User: The target is a VOC domain-containing protein, and the binder is an antibody Fv, numbered sequentially along each chain.

Target: MAYYETNPRRNSLLGHLSFGVKSMSTCEPFYDAILAPFGIVQVFRNAPRSSAATTCGWGYGSSEPFTLFESPEAAPHGKRTHLAFNAPSRVAVKSFYEAALKNGGTSDGEPGLRTLYGENYYACFVFDPEGHRLEAVFQDPEAEQQ

Starting design: VH: QVQLQESGPGLVAPSQSLSITCTVSGFSSPMFVDNWVRQPPGKGLEWLGMITVNGKTSYNSALKSRLSISKDNSKSQVFLKMNSLHTDDTARYYCARLFLFEIEYWGQGTTLTVSS VL: DIVLTQSPASLSASVGETVTITCRASGNIGSQLAWYQQKQGKSPQLLVYSASRLDDGVPSRFSGSGSGTQYSLKINSLQPEDFGSYYCQHQDNATLTFGGGTKLEIK

The predicted pose of the binder on its target:
């Protein structure tokens, strides 16, 4: 079973999150690439024929916790807008970071321990191609994974 | 709007201890980390230490043996204590609120003079 | 610990000129660098975060750039209100470091 379905420590308070992007052609491959190391794939796509905006949703199974909507009025929200994805491992955090940099993102902090936030808080920080400030974090104690 | 205001003793004798209080008003977030920074007259900024919302601290290694940072979340206050003061601890002391990796809010600072 | 070396320590320039201030890190900091402006008698204010991103309300004549260990703050078409001191800053986990500062005096 996938990490997110069977890990009770990763039951999320947020049922769903979505935001707007100006360019789905830029952002879709970026989010495909950064979420793949988590085993999270695109599970919904609606690209209406003409002027209608594209919508892409990521998750697995029947779950769609993350969605982007294409909108010409989209903009990065204020500088405190910040999204952290729960990663299934430290390796997945590193892979997220490298995928982000290869696919039009920029670094905001390399993978590493952030002991200020917790003893096992292992995270990286990036901006997406449109300036949304993202984080990937793994914080399970290694002993508890077994 | 977030505002930070420092209050302290102004003048302290050498070898004594400093206590400065930072009162924070406005919204709060578990993402904020509060910092103490000092600036001697005519000199640059020197980081002293930081504290998270949960009370976890980190200190400038050169000063760590003399520093203590604590907070009272119910009063929205952050405290700096520095022991064994020297005259070269004379400076303006700021509290500063960090979001992720940069300081977004600074207090106006309070001046400490260490003199006999 | 990362050490940030700013240069020059001071400079003088006329209104309308363009100036560049540099910050060199002792190791790769991955573009995690902020710039602050401090006017005389005032608290520092954030100008740039993540090496090149302007804080809200900062005039577009300011720009930050750099990567790895080398970073710059550029001020195009200097205005009288740009007088003051400028500091770079990096945070590594739980350690915060400032550069030594650059004092900008307008002739």
């Amino acid at each position: 079973m996938a990490y997110y379905e069977t890990n009770p420590r990763r039951n999320s308070l947020l049922g769903h999150l979505s935001f707007g992007v100006k360019s789905m052609s830029t952002c879709e491959p970026f989010y495909d690439a950064i979420l793949a190391p988590f085993g999270i794939v695109q599970v919904f796509r609606n690209a209406p024929r003409s002027s209608a905006a594209t919508t892409c949703g990521w998750g697995y199974g029947s779950s769609e916790p993350f969605t982007l909507f294409e909108s010409p009025e989209a903009a990065p929200h204020g500088k405190r807008t910040h999204l952290a994805f729960n990663a299934p491992s430290r390796v997945a955090v590193k892979s997220f970071y490298e995928a982000a940099l290869k696919n039009g993102g920029t670094s905001d902090g390399e993978p590493g321990l952030r002991t200020l936030y917790g003893e096992n808080y292992y995270a990286c920080f990036v901006f997406d191609p449109e300036g949304h400030r993202l984080e990937a974090v793994f914080q399970d104690p290694e002993a508890e994974q077994q | 709007q977030v505002q930070l205001q420092e209050s302290g003793p102004g003048l302290v004798a050498p070898s004594q201890s400093l206590s400065i209080t930072c009162t924070v008003s406005g919204f709060s977030s578990p993402m904020f980390v509060d910092n103490w920074v000092r600036q001697p007259p005519g000199k640059g900024l020197e980081w002293l230490g930081m504290i998270t919302v949960n009370g976890k601290t980190s200190y400038n290694s050169a000063l760590k043996s003399r520093l203590s940072i604590s907070k009272d979340n119910s009063k929205s206050q952050v405290f700096l204590k520095m022991n064994s003061l020297h005259t070269d601890d004379t400076a303006r002391y700021y509290c500063a609120r960090l979001f992720l990796f940069e300081i977004e809010y600074w207090g106006q600072g309070t001046t400490l003079t260490v003199s006999s | 610990d990362i050490v940030l070396t700013q240069s020059p320590a001071s400079l003088s320039a006329s209104v309308g000129e363009t100036v560049t201030i540099t910050c060199r890190a002792s190791g790769n900091i991955g573009s995690q660098l902020a710039w602050y402006q401090q006017k005389q008698g005032k608290s520092p204010q954030l100008l740039v975060y993540s090496a090149s991103r302007l804080d809200d309300g900062v005039p577009s004549r300011f720009s930050g750039s750099g990567s790895g260990t080398q970073y710059s703050l550029k001020i195009n078409s200097l205005q009288p209100e740009d007088f003051g001191s400028y500091y770079c800053q990096h945070q590594d986990n739980a350690t915060l470091t400032f550069g030594g500062g650059t004092k900008l005096e307008i002739k």

Expert: Every structure and every effect on binding here is computed rather than measured.

User: What does VH F27->Y/F32->Q with VL R53->M/D55->I do?

Expert: It is predicted to be very harmful. Beforehand, VH F32 rests against target R80, VL R53 against target F127, and VL D55 forms a salt bridge with target K79, which isoleucine cannot make. The variant has no reliable placement, so the cause stays uncertain. The start remains the running best.

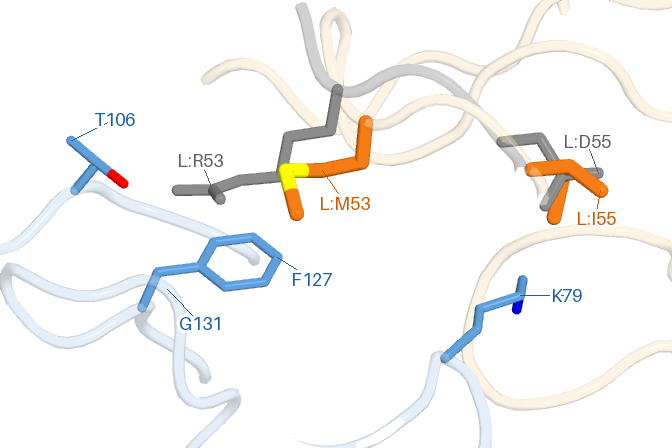
VL R53->M/D55->I near target K79 and F127, with old side chains gray, new ones orange and target residues blue. Throughout, dashed lines are the polar contacts of just the one model drawn; the text counts only contacts that most of the models share.

User: How about VH F101->H with VL G30->N/N93->E/A94->F?

Expert: This too is predicted to be very harmful. It alters VH F101, which lies against target D108 and F125, VL N93, which hydrogen-bonds to target T115, and VL A94, which meets target L116. The new contacts cannot be modelled with confidence.

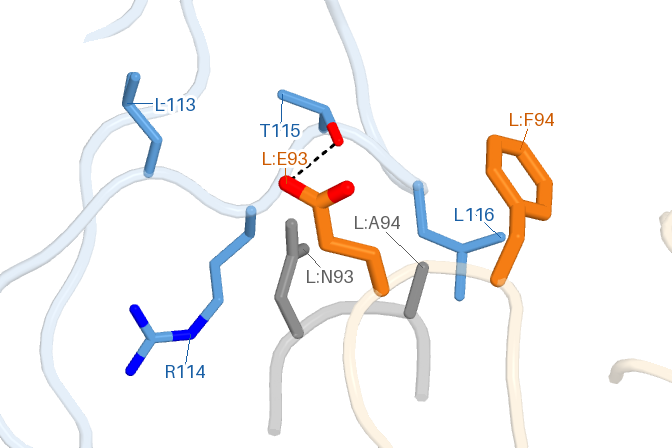
VL N93->E/A94->F beside target R114, T115 and L116.

User: And VH F99->M with VL S50->V/D55->N/N93->Y?

Expert: Severe harm is predicted, again without a dependable structure. VL S50 loses the hydroxyl suited to bonding with target D108, and VL D55 the charge facing target K79, while tyrosine may crowd target T115. Any of these could contribute.

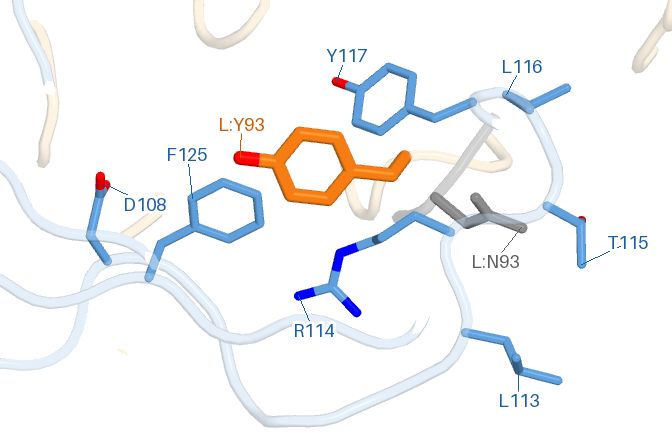
VL N93->Y with target R114, T115 and L116.

User: What comes of VH M31->F/F32->D/F99->Y with VL G30->H?

Expert: This step is predicted to be helpful and becomes the running best. VH D32 replaces aromatic packing on target R80 with a salt bridge. VH Y99 keeps its ring against that arginine, adding hydrogen bonds to its backbone and to target H82. VH F31 sits against that histidine, which methionine only grazed, and VL H30 hydrogen-bonds to target S107 and E110. Together these apparently outweigh the contacts lost by VH V33 and Y105.

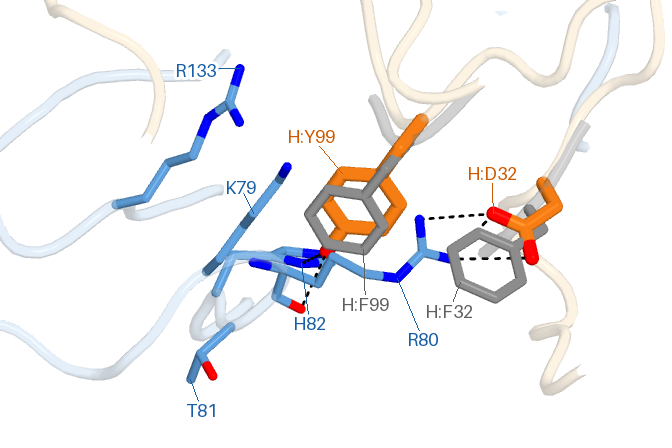
VH F32->D/F99->Y around target R80 and H82.

User: What about VL R53->T/N93->L?

Expert: The pair is predicted to be very harmful. In the running best, VL R53 hydrogen-bonds to target T106 and leans on target F127, while VL N93 bonds to target T115. Threonine may be too short, and leucine has no polar side-chain group, but no trustworthy complex emerges to confirm either explanation.

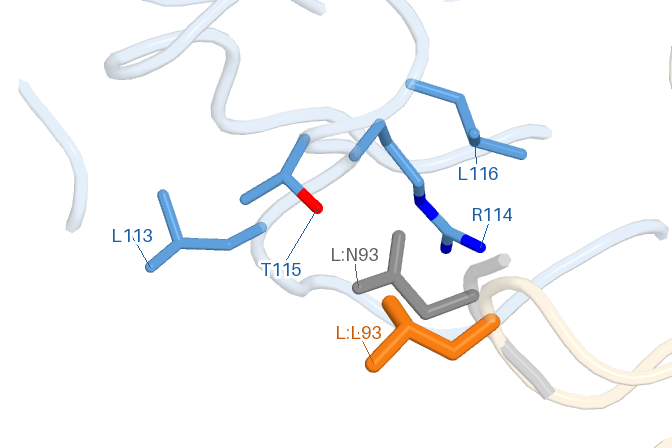
VL N93->L next to target T115.

User: How does VH T52->L with VL Q32->R fare?

Expert: It is predicted to be harmful. VH L52 meets target L116 as threonine did, but VL R32 puts a positive charge near target R114, suggesting repulsion. Hydrogen bonds to target R80, S107 and T115 also disappear elsewhere.

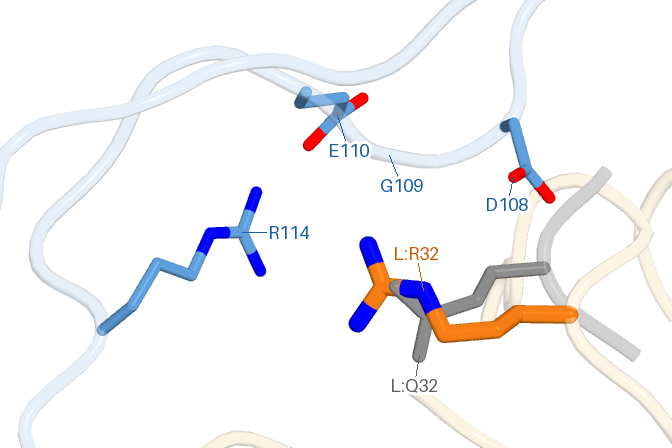
VL Q32->R among target D108, E110 and R114.

User: And VH D32->L with VL D92->N/A94->V/T95->V?

Expert: Harm is the prediction. Leucine only skims target R80, so the lost salt bridge is a likely cause, although VH Y105 regains contact there. VL V94 still meets target L116, and VL positions 92 and 95 make no lasting contact before or after.

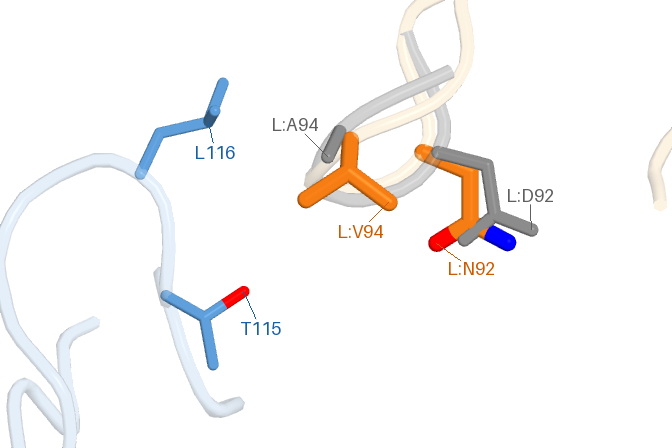
VL D92->N/A94->V with target T115 and L116.

User: What does VH Y99->K with VL D56->I do?

Expert: These substitutions are predicted to be harmful. Lysine keeps tyrosine's contacts with target R80 but loses the hydrogen bond to target H82, and VH F31 stops packing there too. A positive charge may also suit this basic patch poorly. VL position 56 hardly reaches target K79 either way.

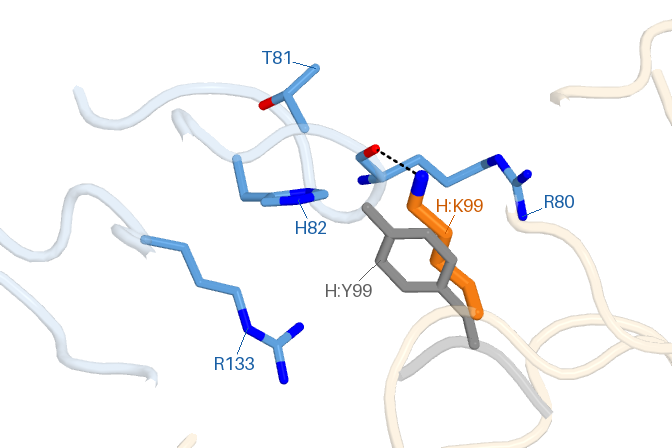
VH Y99->K beside target R80 and H82.

User: How about VL S31->N/N93->D?

Expert: This pair is predicted to be helpful and joins the running best. VL N31 settles against target S107, which serine only brushed. VL D93 preserves the hydrogen bonds to target T115 and adds packing. Aspartate is about asparagine's size, and its charge may suit nearby target R114, though neither substitution is tested alone.

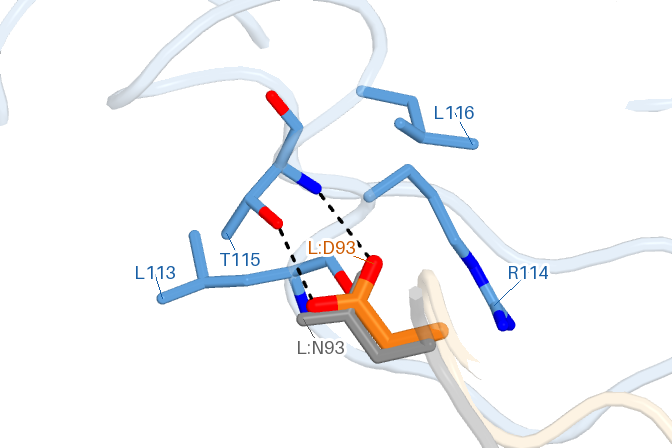
VL N93->D near target R114 and T115.

User: What follows from VH F101->Y with VL H30->G/Q32->F/R53->M?

Expert: It is predicted to be very harmful, and the complex is too uncertain to interpret. Glycine removes the VL H30 ring that engages target E110. The side chains resting on target F125 and F127 also change, so blame cannot be assigned.

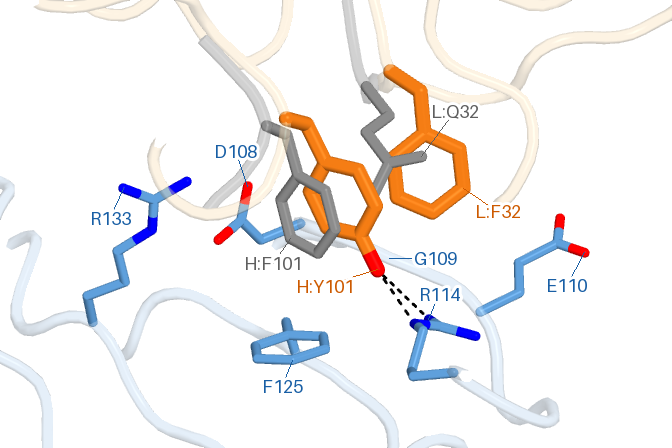
VH F101->Y and VL Q32->F with target D108, R114 and F125.

User: And VH V33->I/L100->V/F101->L with VL S50->P?

Expert: The predicted harm is large. VH V100 keeps target F125 but no longer reaches target H82 or R133, and VH L101 only grazes the ring that phenylalanine rested on. VL P50 loses serine's hydrogen bond to target D108. Gains such as VH I33 meeting target L116 apparently cannot compensate.

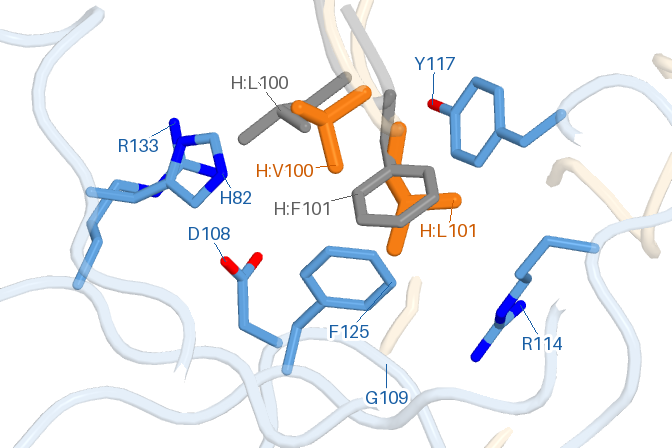
VH L100->V/F101->L facing target H82, F125 and R133.

User: What about VH V33->D/E102->Q with VL R53->K/D55->Y?

Expert: This step is predicted to be very harmful. The salt bridges from VH E102 to target R133 and from VL D55 to target K79 both vanish. VL Y55 still hydrogen-bonds to that lysine and VL K53 still meets target F127, so lost charge pairing is a plausible cause.

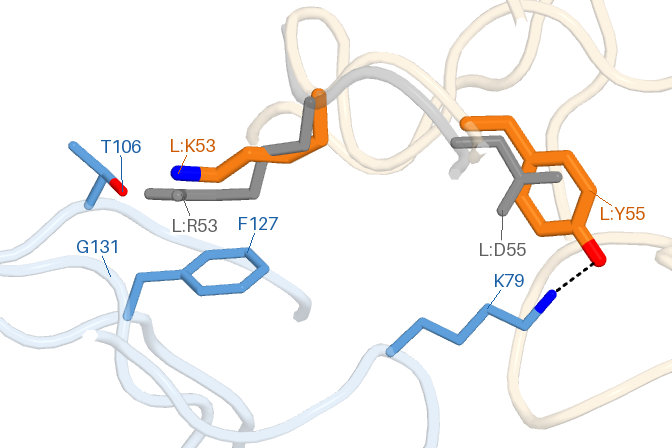
VL R53->K/D55->Y near target K79 and F127.

User: How does VH T52->G with VL H30->Y do?

Expert: It is predicted to be harmful. Glycine gives up most of threonine's contact with target L116. VL Y30 keeps the backbone bond to target S107 and lies against target E110, but lacks histidine's hydrogen bond to it. Either loss could matter.

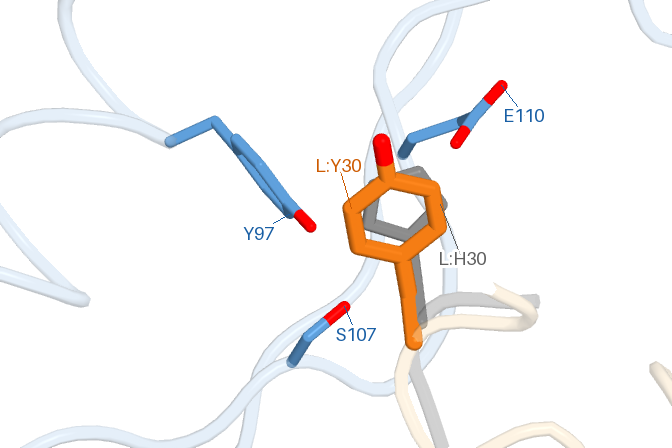
VL H30->Y beside target S107 and E110.

User: And VH P30->M/V33->A/N54->L/S58->G?

Expert: The set is predicted to be helpful and becomes the running best. Unlike proline, VH M30 reaches target Y117, and VH F31 joins it there. Covering that aromatic ring may explain the gain, despite a lost hydrogen bond from VH K56 to target T115. The other new residues make no lasting contact, though indirect effects are possible.

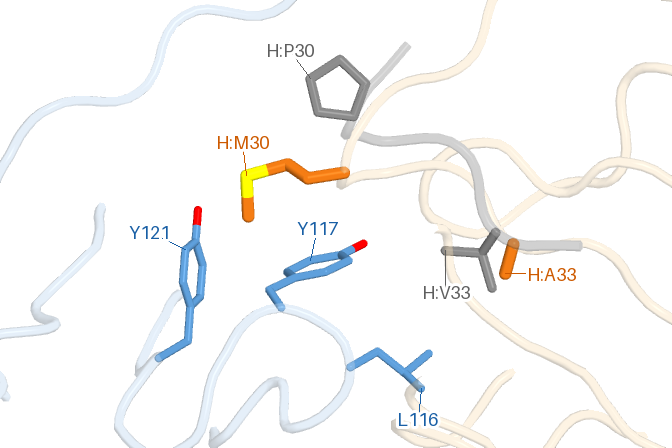
VH P30->M/V33->A with target L116 and Y117.

User: Which design is best overall, and what does this target want?

Expert: The best carries VH P30->M/M31->F/F32->D/V33->A/N54->L/S58->G/F99->Y and VL G30->H/S31->N/N93->D. It is predicted to be far better than the start, with moderate confidence in its interface.

Final design: VH: QVQLQESGPGLVAPSQSLSITCTVSGFSSMFDADNWVRQPPGKGLEWLGMITVLGKTGYNSALKSRLSISKDNSKSQVFLKMNSLHTDDTARYYCARLYLFEIEYWGQGTTLTVSS VL: DIVLTQSPASLSASVGETVTITCRASGNIHNQLAWYQQKQGKSPQLLVYSASRLDDGVPSRFSGSGSGTQYSLKINSLQPEDFGSYYCQHQDDATLTFGGGTKLEIK

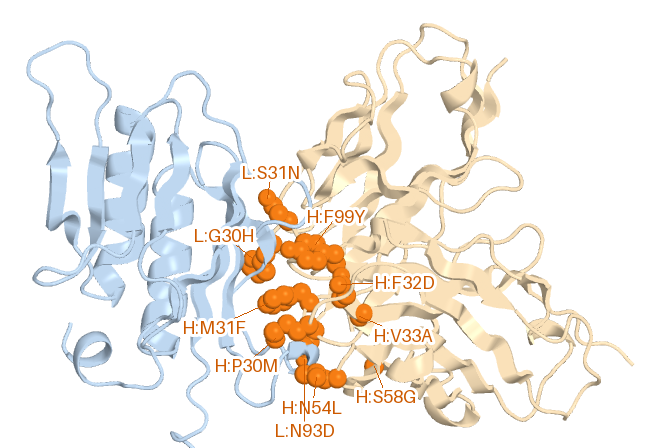
The final complex, with the target pale blue, the binder pale orange and changed side chains as orange spheres.

The predictions favor acidic side chains opposite the target's basic ones: VH D32 and E104 at target R80, VH E102 at target R133, and VL D55 at target K79. They favor large hydrophobic or aromatic residues at VH 30, 31 and 99 to 101, covering target H82, Y117 and F125. VL supplies hydrogen bonds, through histidine at 30, serine at 50 and a short polar residue at 93, while VL R53 rests on target F127.

Since substitutions come in groups, these preferences are inferences. The predictions argue against neutralizing the salt bridges, shrinking VH L100 and F101, enlarging VL position 93, or placing positive charge beside target R114.